The target was a DsrE family protein.

Target sequence: MKLGIVLNTNDAESVWNAFRLANASLKENRETTVFLLGKAVECENIQKDDFDVQKELNSFKESNGRLLACGTCLRLREQKTKVCSVSSMQELLELVKESDKLISLG

Starting antibody Fv: VH: EVQLQQSGPELVKPGASVKMSCKASGYNFARYYMHWNKQSHGKSLEWIGYIVPIAGDIGYNHKFKGKATLTVDKSSSTAYMDVRTLTSEDSAVYYCGRGTQDAIDYWGQGTTLTVSS VL: DVLMTQTPLSLPVSLGDQASISCRSSQTLLANNGDTYLEWYLQKPGQSPKLLIYKVSNRASGVPDRFSGSGSGTDFTLKISRVEAEDLGVYYCFQDLHRQNTFGGGTKLEIK

Structure prediction before any mutation:
């Protein structure tokens, strides 16, 4: 089963739970892609004591999860990413077509 | 093998514009950063900006905003830089470089631009 | 903007000497992911720059182990344990964390 997660928010708890789900999926040896849209492209900068986003994000990357970020969304925010592959709407469309399950959080 | 082949030297008059190119081969052009850097004679390197071809993400050094314009042609795996309203201060060698998130790991041979009255 | 300061500007050496080059940034280069984004490049006479070191201490492919990088936060050092003729040129540090990427001013390694 291939799982796609489209993440639309920079809310720390929501982002934290998205990566917790993504990590659980990887532990079951499922191909898992997280695609960041809008404010979610900021997720690598989230610092919140109660929701250790960075721990879950690092675990996702270390477990060979695919992490994609909308390039336009990054440019509009003048943001540089060190953790995401910069991506496009065409790649999001391919993710939608190729995922067995696709969910959206945010 | 990764190769970046830049266009040849340019001699231009002040006030003109120039468009130089960087043709990439040996890797997936769309997926990597393409950086541009300037080096005036006898001076240090200056970062101009980058472009990510697949997404059109462009970051400019604010010193070069409005001066330099970065574009790509994905079908030919070629990056371009336009430099406008040339002055003698624009005389330099310009390098393209392929970037990962960790480094600029391959550099072109450089394009020499001479702006002379 | 992040200011990158290299010292010395010129470093004369004899072949076989150890060389040490300093780079200081005006802001931390430590990212939230725990990595520090400081790179070193060598530009040999008449050539394009080449990557030597990324993320402070990781040697690029093909770079000899006589090159080592160290440092943290804002203070960084490149060391060459035994200088060879092929090591001569100008060394640049580069910060790759902040969107306004910046080079240091360069250090010329040359024969006494």
């Amino acid at each position: 089963m291939k799982l796609g997660i489209v993440l639309n928010t920079n809310d720390a708890e929501s982002v934290w739970n998205a990566f917790r789900l993504a990590n659980a999926s990887l532990k079951e040896n499922r191909e898992t892609t997280v695609f960041l849209l809008g404010k979610a492209v900021e997720c690598e900068n989230i610092q919140k004591d109660d929701f250790d986003v960075q721990k879950e994000l690092n675990s996702f990357k270390e477990s060979n999860g695919r992490l994609l970020a909308c390039g336009t969304c990054l440019r509009l925010r003048e943001q540089k990413t060190k953790v995401c592959s910069v991506s496009s709407m065409q790649e999001l469309l391919e993710l939608v077509k190729e995922s067995d399950k696709l969910i959206s959080l945010g | 093998e990764v190769q970046l082949q830049q266009s040849g030297p340019e001699l231009v008059k002040p006030g003109a514009s120039v468009k130089m190119s960087c043709k990439a081969s040996g890797y997936n052009f769309a997926r990597y950063y393409m950086h541009w850097n300037k080096q005036s004679h006898g001076k240090s390197l200056e970062w101009i900006g980058y472009i990510v071809p697949i997404a059109g993400d462009i970051g400019y050094n604010h010193k070069f905003k409005g001066k330099a314009t970065l574009t790509v042609d994905k079908s030919s795996s070629t990056a371009y830089m336009d430099v406008r309203t040339l002055t003698s201060e624009d005389s330099a060698v310009y390098y393209c470089g392929r970037g990962t998130q960790d480094a600029i790991d391959y550099w072109g041979q450089g394009t020499t631009l001479t702006v002379s009255s | 903007d992040v200011l990158m300061t290299q010292t010395p500007l010129s470093l004369p050496v004899s072949l076989g000497d150890q060389a040490s080059i300093s780079c200081r940034s005006s802001q931390t280069l430590l990212a939230n992911n725990g990595d520090t984004y400081l790179e070193w490049y060598l530009q040999k006479p008449g050539q394009s720059p080449k990557l030597l070191i990324y993320k402070v201490s990781n040697r690029a492919s093909g770079v000899p182990d006589r090159f080592s990088g160290s440092g943290s936060g804002t203070d960084f050092t490149l060391k060459i344990s035994r200088v060879e003729a092929e090591d001569l040129g100008v060394y640049y540090c580069f910060q790759d964390l902040h969107r306004q990427n910046t080079f240091g001013g360069g250090t010329k390694l040359e024969i006494k």

All structures and outcomes described here were predicted by a model, not measured, and real binding may differ.

The first mutant combined heavy-chain A55S and I58L in CDR-H2 (residues are numbered sequentially along each chain), and predicted binding was reduced. Heavy-chain A55 had rested against target V86 and S87, whereas serine only grazed them and nearby G71. Leucine, like the isoleucine before it, made slight contact with target R75. A polar hydroxyl may have suited the valine surface less well than a methyl group, but the edits were not tested separately. The starting design remained the current lead.

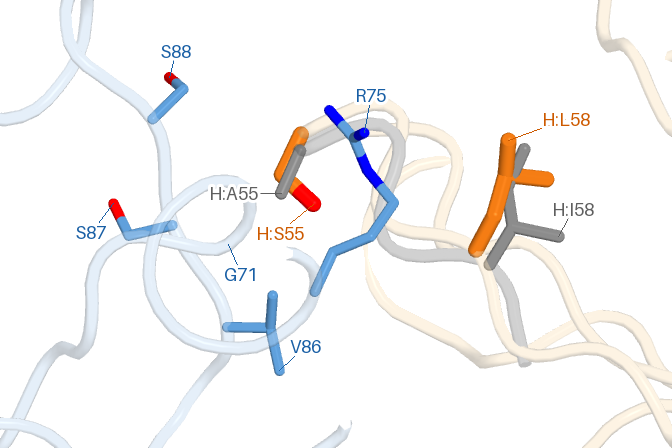
Heavy-chain A55S and I58L near target G71, R75, V86 and S87, with old side chains in gray, new ones in orange and target residues in blue. The close-ups each come from a single predicted structure, whose polar contacts are dashed; a bond that most other predictions lack is treated as absent in the text.

Heavy-chain Q101N, in CDR-H3, improved predicted binding. The glutamine had lain against target K82, with hydrogen bonds from its main chain to K82 and from its side chain to the backbone of target C84. Asparagine kept these and also bonded to the K82 backbone through its side chain, suggesting that an amide one methylene shorter fitted this loop better. Elsewhere, heavy-chain I58 settled against target R75 and light-chain N33 gained a backbone hydrogen bond to target N58, while light-chain N32 lost its bond to the backbone of target E44. This mutant became the current lead.

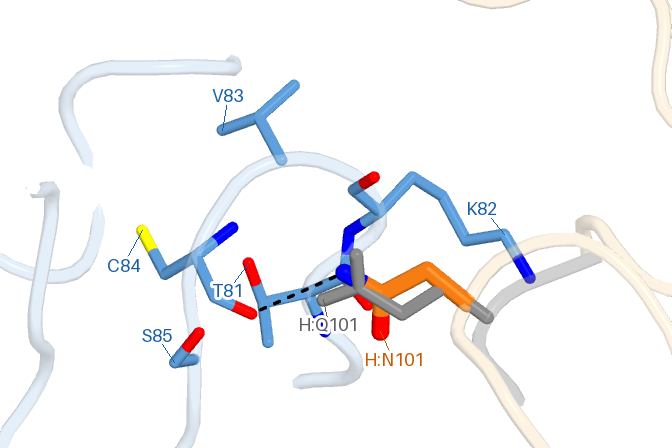
Heavy-chain Q101N beside target T81, K82, V83 and C84.

With heavy-chain R31P, in CDR-H1, predicted binding was essentially unchanged. Arginine had formed a salt bridge with target E91, while proline made no lasting contact, and heavy-chain I58 also slipped from target R75. The charge pair apparently contributed little, as is common where water competes for both partners. The edit was not kept.

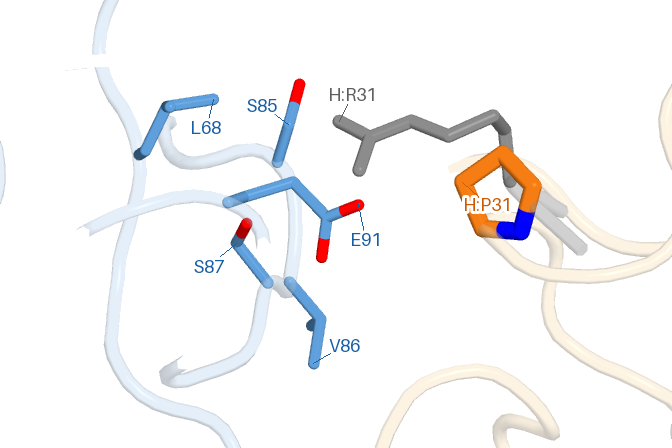
Heavy-chain R31P with target V86, S87 and E91.

Light-chain Q100T, in CDR-L3, left predicted affinity about the same. Neither residue engaged the target steadily. Heavy-chain G56 lost a backbone hydrogen bond to target R75, and heavy-chain I58 its packing there, at no evident cost. The current lead was retained.

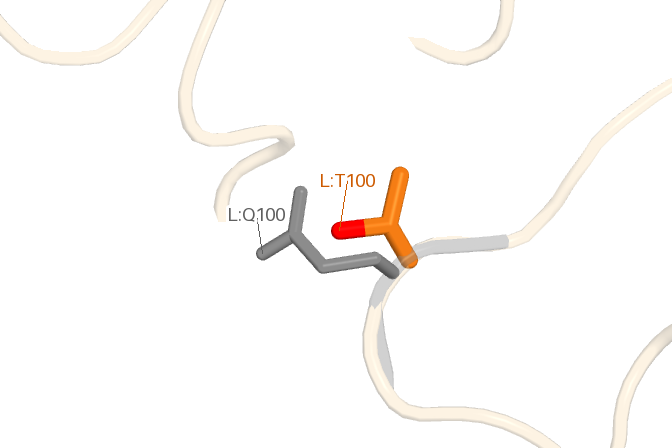
Light-chain Q100T, with no target residue near enough to be drawn.

The next mutant carried heavy-chain D57Y in CDR-H2, and its predicted affinity was higher. Aspartate had only skirted target G71, L74, R75 and V86. Tyrosine fitted against all of them and hydrogen-bonded to the backbone of target Q79, while light-chain N32 regained its bond to the target E44 backbone. Glycine, leucine, valine and the aliphatic stem of arginine offer a largely nonpolar surface, which probably favored an aromatic ring over a short carboxylate. D57Y joined Q101N in the current lead.

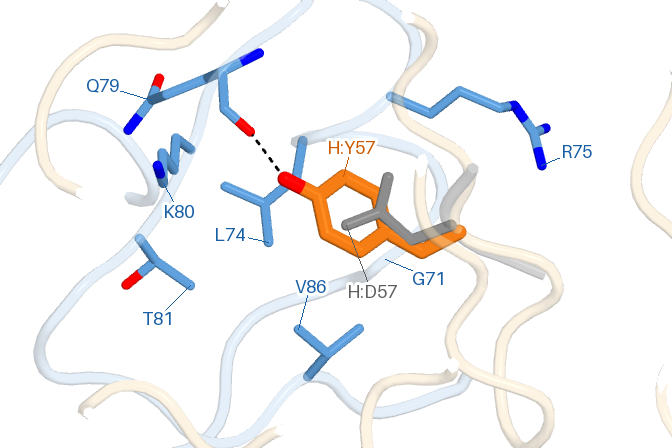
Heavy-chain D57Y among target G71, L74, R75, Q79 and V86.

Heavy-chain A30P made no appreciable difference to predicted binding. This CDR-H1 position had no steady contact with the target as either alanine or proline. The loop seemed to tolerate the more restricted backbone without benefiting from it, and alanine stayed.

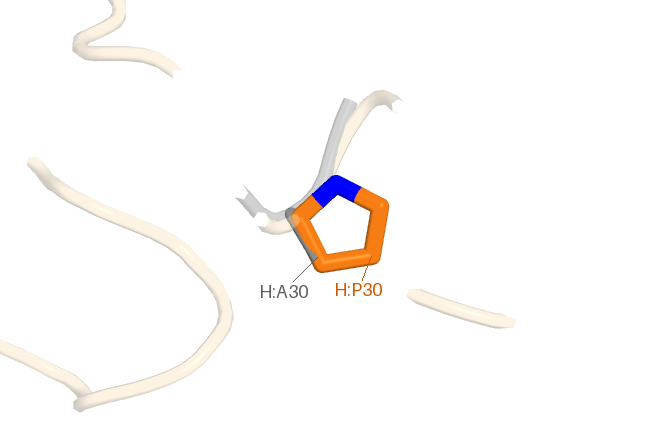
Heavy-chain A30P, with no target residue within drawing range.

After the heavy-chain edit R31H, predicted binding was again about the same. Histidine replaced the salt bridge to target E91 with a hydrogen bond and close packing, and heavy-chain I54 came to rest against target V86 and S87. The added contacts brought no net gain, so the edit was set aside.

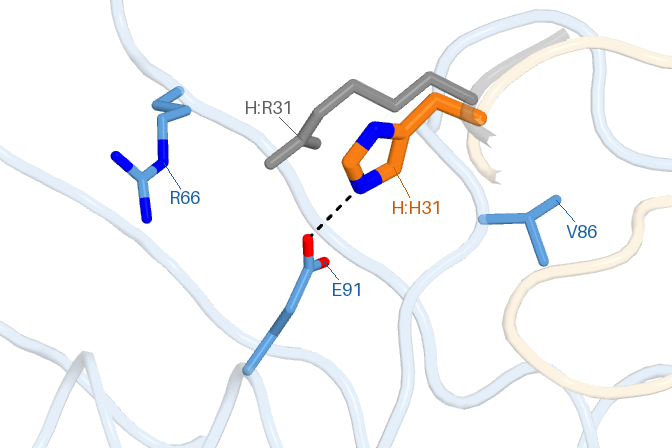
Heavy-chain R31H near target R66, V86 and E91.

Light-chain N101D, in CDR-L3, left predicted affinity at a similar level. The asparagine's hydrogen bond to target K80 became a salt bridge, but light-chain D96 lost its own salt bridge to that lysine. The new carboxylate seems merely to have taken over its neighbor's role. The current lead stood.

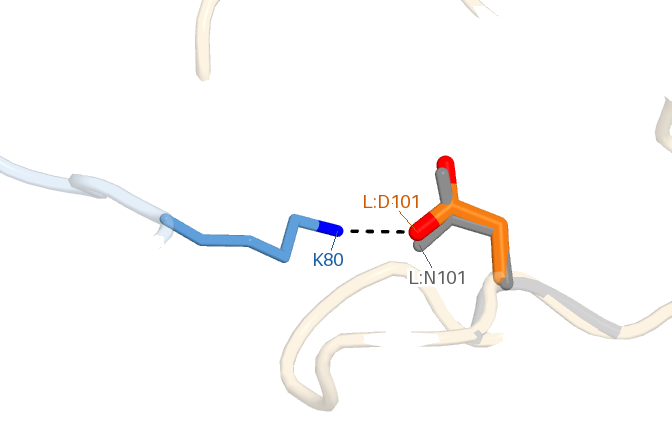
Light-chain N101D beside target K80.

Shortening a CDR-H2 side chain with heavy-chain I54V had little effect on predicted binding. Isoleucine had leaned on target E91, whereas valine only brushed target V86, S87, S88 and E91. As with R31P, contact with E91 appeared dispensable. Isoleucine was retained.

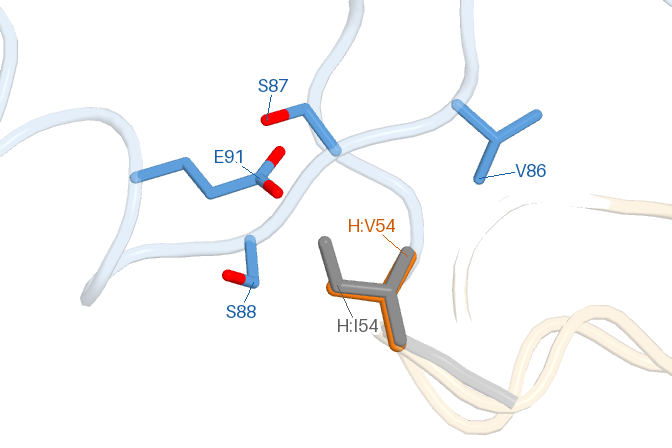
Heavy-chain I54V with target V86, S87, S88 and E91.

Heavy-chain Y33A, in CDR-H1, made predicted binding much weaker. The tyrosine had touched target T81 and V86 only lightly, and alanine made no steady contact. Hydrogen bonds also disappeared between heavy-chain G56 and target R75, and between light-chain N32 and target E44. The ring's direct contacts hardly explained so large a loss, and it may instead have supported the surrounding binding loops. The mutant was discarded.

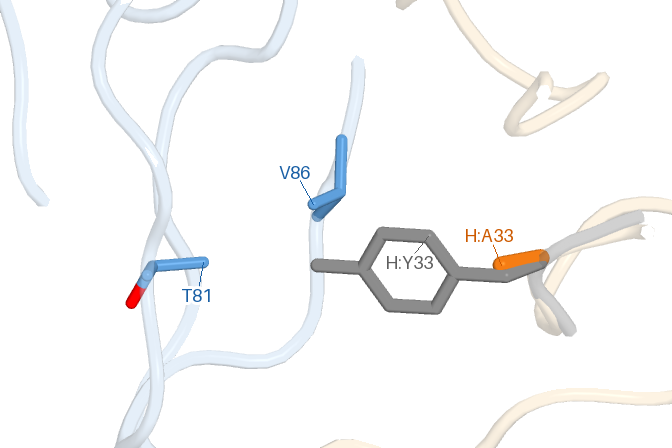
Heavy-chain Y33A near target T81 and V86.

Heavy-chain R31Y and G56P were introduced together, and predicted binding was stronger. In CDR-H1, tyrosine exchanged the salt bridge to target E91 for a hydrogen bond and packing. In CDR-H2, proline gave up glycine's backbone hydrogen bond to target R75, keeping only a glancing contact. Nearby, heavy-chain I54 closed against target V86 and S87, and heavy-chain A55 against target G71.

Proline may have stiffened its loop in a useful shape, or the larger ring may have covered E91 more effectively. Neither edit could be credited alone, and R31H had produced similar contacts at positions 31 and 54 without a gain. Both edits passed into the current lead.

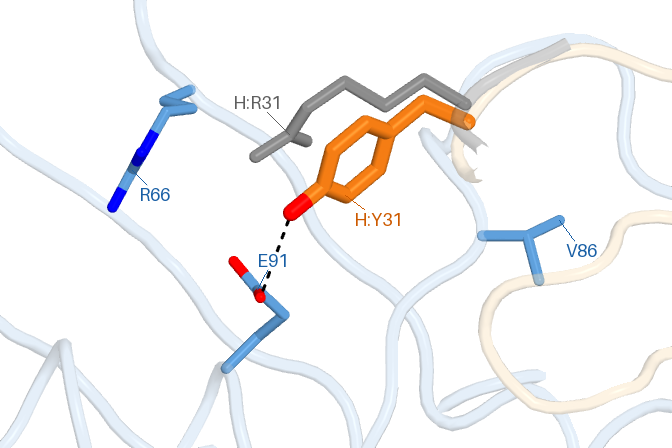
Heavy-chain R31Y with target R66, V86 and E91.

Light-chain N33K, in CDR-L1, lowered predicted affinity. Lysine preserved the backbone hydrogen bond to target N58 and the contact with target V83, and also lay against target K82, while heavy-chain I58 lost its packing with target R75. Placing a positive charge beside another lysine may have cost more than the added contact returned. Asparagine was kept.

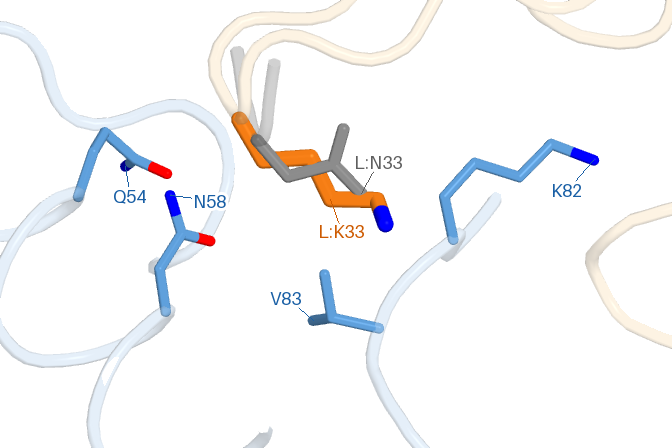
Light-chain N33K among target Q54, N58, K82 and V83.

For light-chain N101T, predicted binding was effectively unchanged. Threonine scarcely reached target K80, to which asparagine had hydrogen-bonded, and light-chain D96 and H98 lost their backbone bonds to the same lysine. The D96 salt bridge survived and may have sufficed to hold K80. The edit was not carried forward.

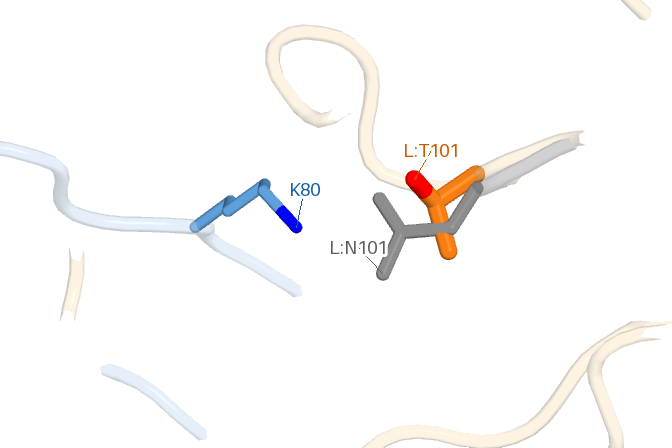
Light-chain N101T next to target K80.

Heavy-chain Y50D, in CDR-H2, reduced predicted binding. Tyrosine had made only marginal contact with target K80, and aspartate, despite its complementary charge, formed no stable interaction. The contacts gave little explanation, although removing a large ring could have left a gap beneath the binding loops. The current lead was unaltered.

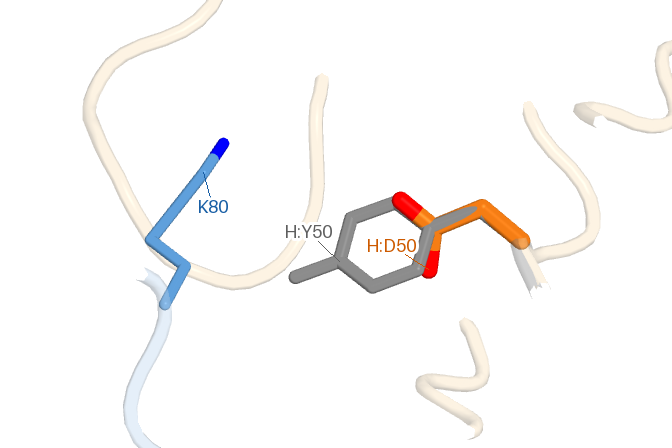
Heavy-chain Y50D with target K80.

A mutant pairing heavy-chain Y57F with light-chain Y37Q had far lower predicted affinity. Phenylalanine still covered target L74, R75 and V86 but lacked the hydroxyl that had bonded to the target Q79 backbone. In CDR-L1, glutamine lay against target K82 as tyrosine had. Light-chain N32 switched a hydrogen bond from the target E44 backbone to target N45, and heavy-chain I58 drew away from target R75. The missing bond to Q79, the loss of an aromatic face beside K82, or both could have been responsible. Neither edit was kept.

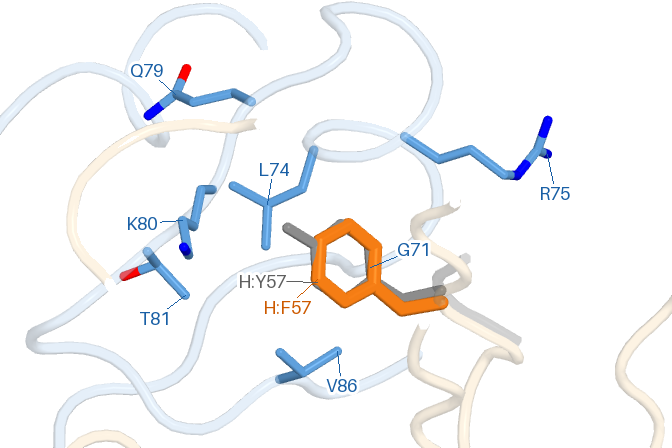
Heavy-chain Y57F among target L74, R75, Q79 and V86.

With heavy-chain V52F, in CDR-H2, predicted binding was weaker. Both residues sat against target V86, but in the mutant heavy-chain I54 lost its packing there, and heavy-chain Y31 lost its hydrogen bond and packing with target E91. The bulkier ring probably crowded a space that valine already filled, displacing its neighbors. Valine stayed in the current lead.

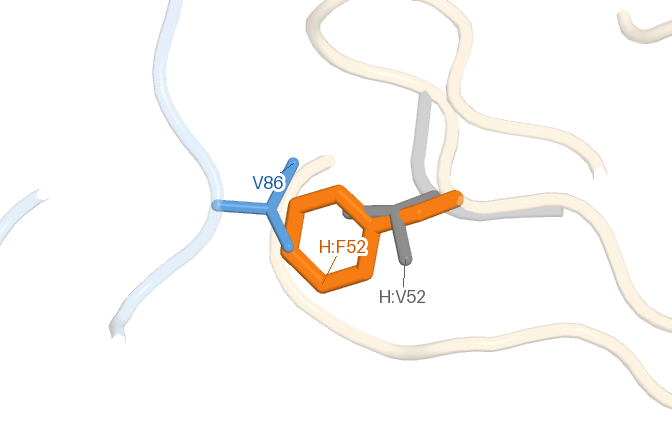
Heavy-chain V52F beside target V86.

Combining heavy-chain P56I with light-chain Y37L reduced predicted binding. Isoleucine restored the backbone hydrogen bond to target R75, and leucine maintained contact with target K82. However, heavy-chain I58 lost its packing with R75, and light-chain D96 its backbone bond to K82. A more flexible CDR-H2 may have contributed, as may the loss of the tyrosine ring, which can interact with a lysine's charge in a way that leucine cannot. The two effects were not separated, and the mutant was dropped.

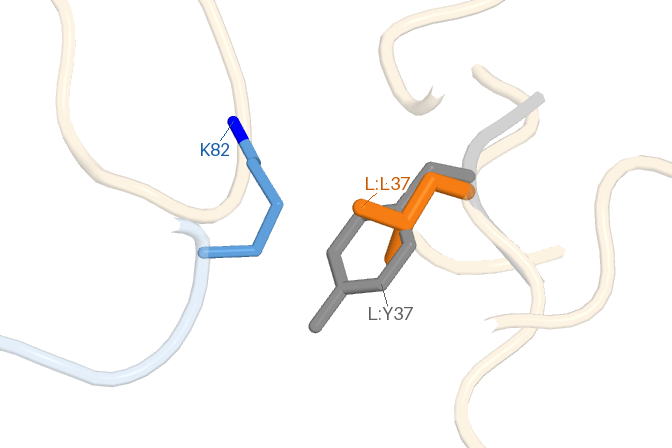
Light-chain Y37L beside target K82.

The best design overall carried heavy-chain R31Y, G56P, D57Y and Q101N with the original light chain. Its predicted binding was much stronger than that of the starting antibody, and its interface was modelled with confidence.

Final sequence: VH: EVQLQQSGPELVKPGASVKMSCKASGYNFAYYYMHWNKQSHGKSLEWIGYIVPIAPYIGYNHKFKGKATLTVDKSSSTAYMDVRTLTSEDSAVYYCGRGTNDAIDYWGQGTTLTVSS VL: DVLMTQTPLSLPVSLGDQASISCRSSQTLLANNGDTYLEWYLQKPGQSPKLLIYKVSNRASGVPDRFSGSGSGTDFTLKISRVEAEDLGVYYCFQDLHRQNTFGGGTKLEIK

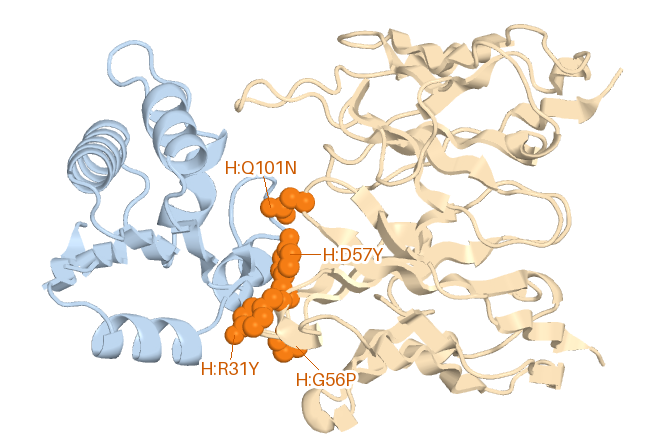
The whole final complex, with the target in pale blue, the antibody in pale orange and the side chains that differ from the start as orange spheres.

Taken together, the predictions favored a binder that covered the target patch around L74, R75 and V86 while hydrogen-bonding to the backbone of the target loop from Q79 to C84. The clearest preferences were tyrosine at heavy-chain 57, which did both, and the short amide of asparagine at heavy-chain 101. Compact nonpolar residues suited heavy-chain 52 and possibly 55, while tyrosine at heavy-chain 31 and proline at 56 were favored as a pair. Target K80 and K82 were met by the carboxylate of light-chain D96, with light-chain Y37 alongside K82, and heavy-chain K65 paired with target E78, although D96 and K65 were never varied.

The predictions disfavored extra bulk at heavy-chain 52, lysine at light-chain 33, and small replacements for heavy-chain Y33 or Y50, however slight those rings' contacts looked. They also argued for keeping light-chain Y37, though it was only ever replaced alongside another edit. Salt bridges from heavy-chain 31 to target E91 and from light-chain 101 to target K80 offered no predicted advantage.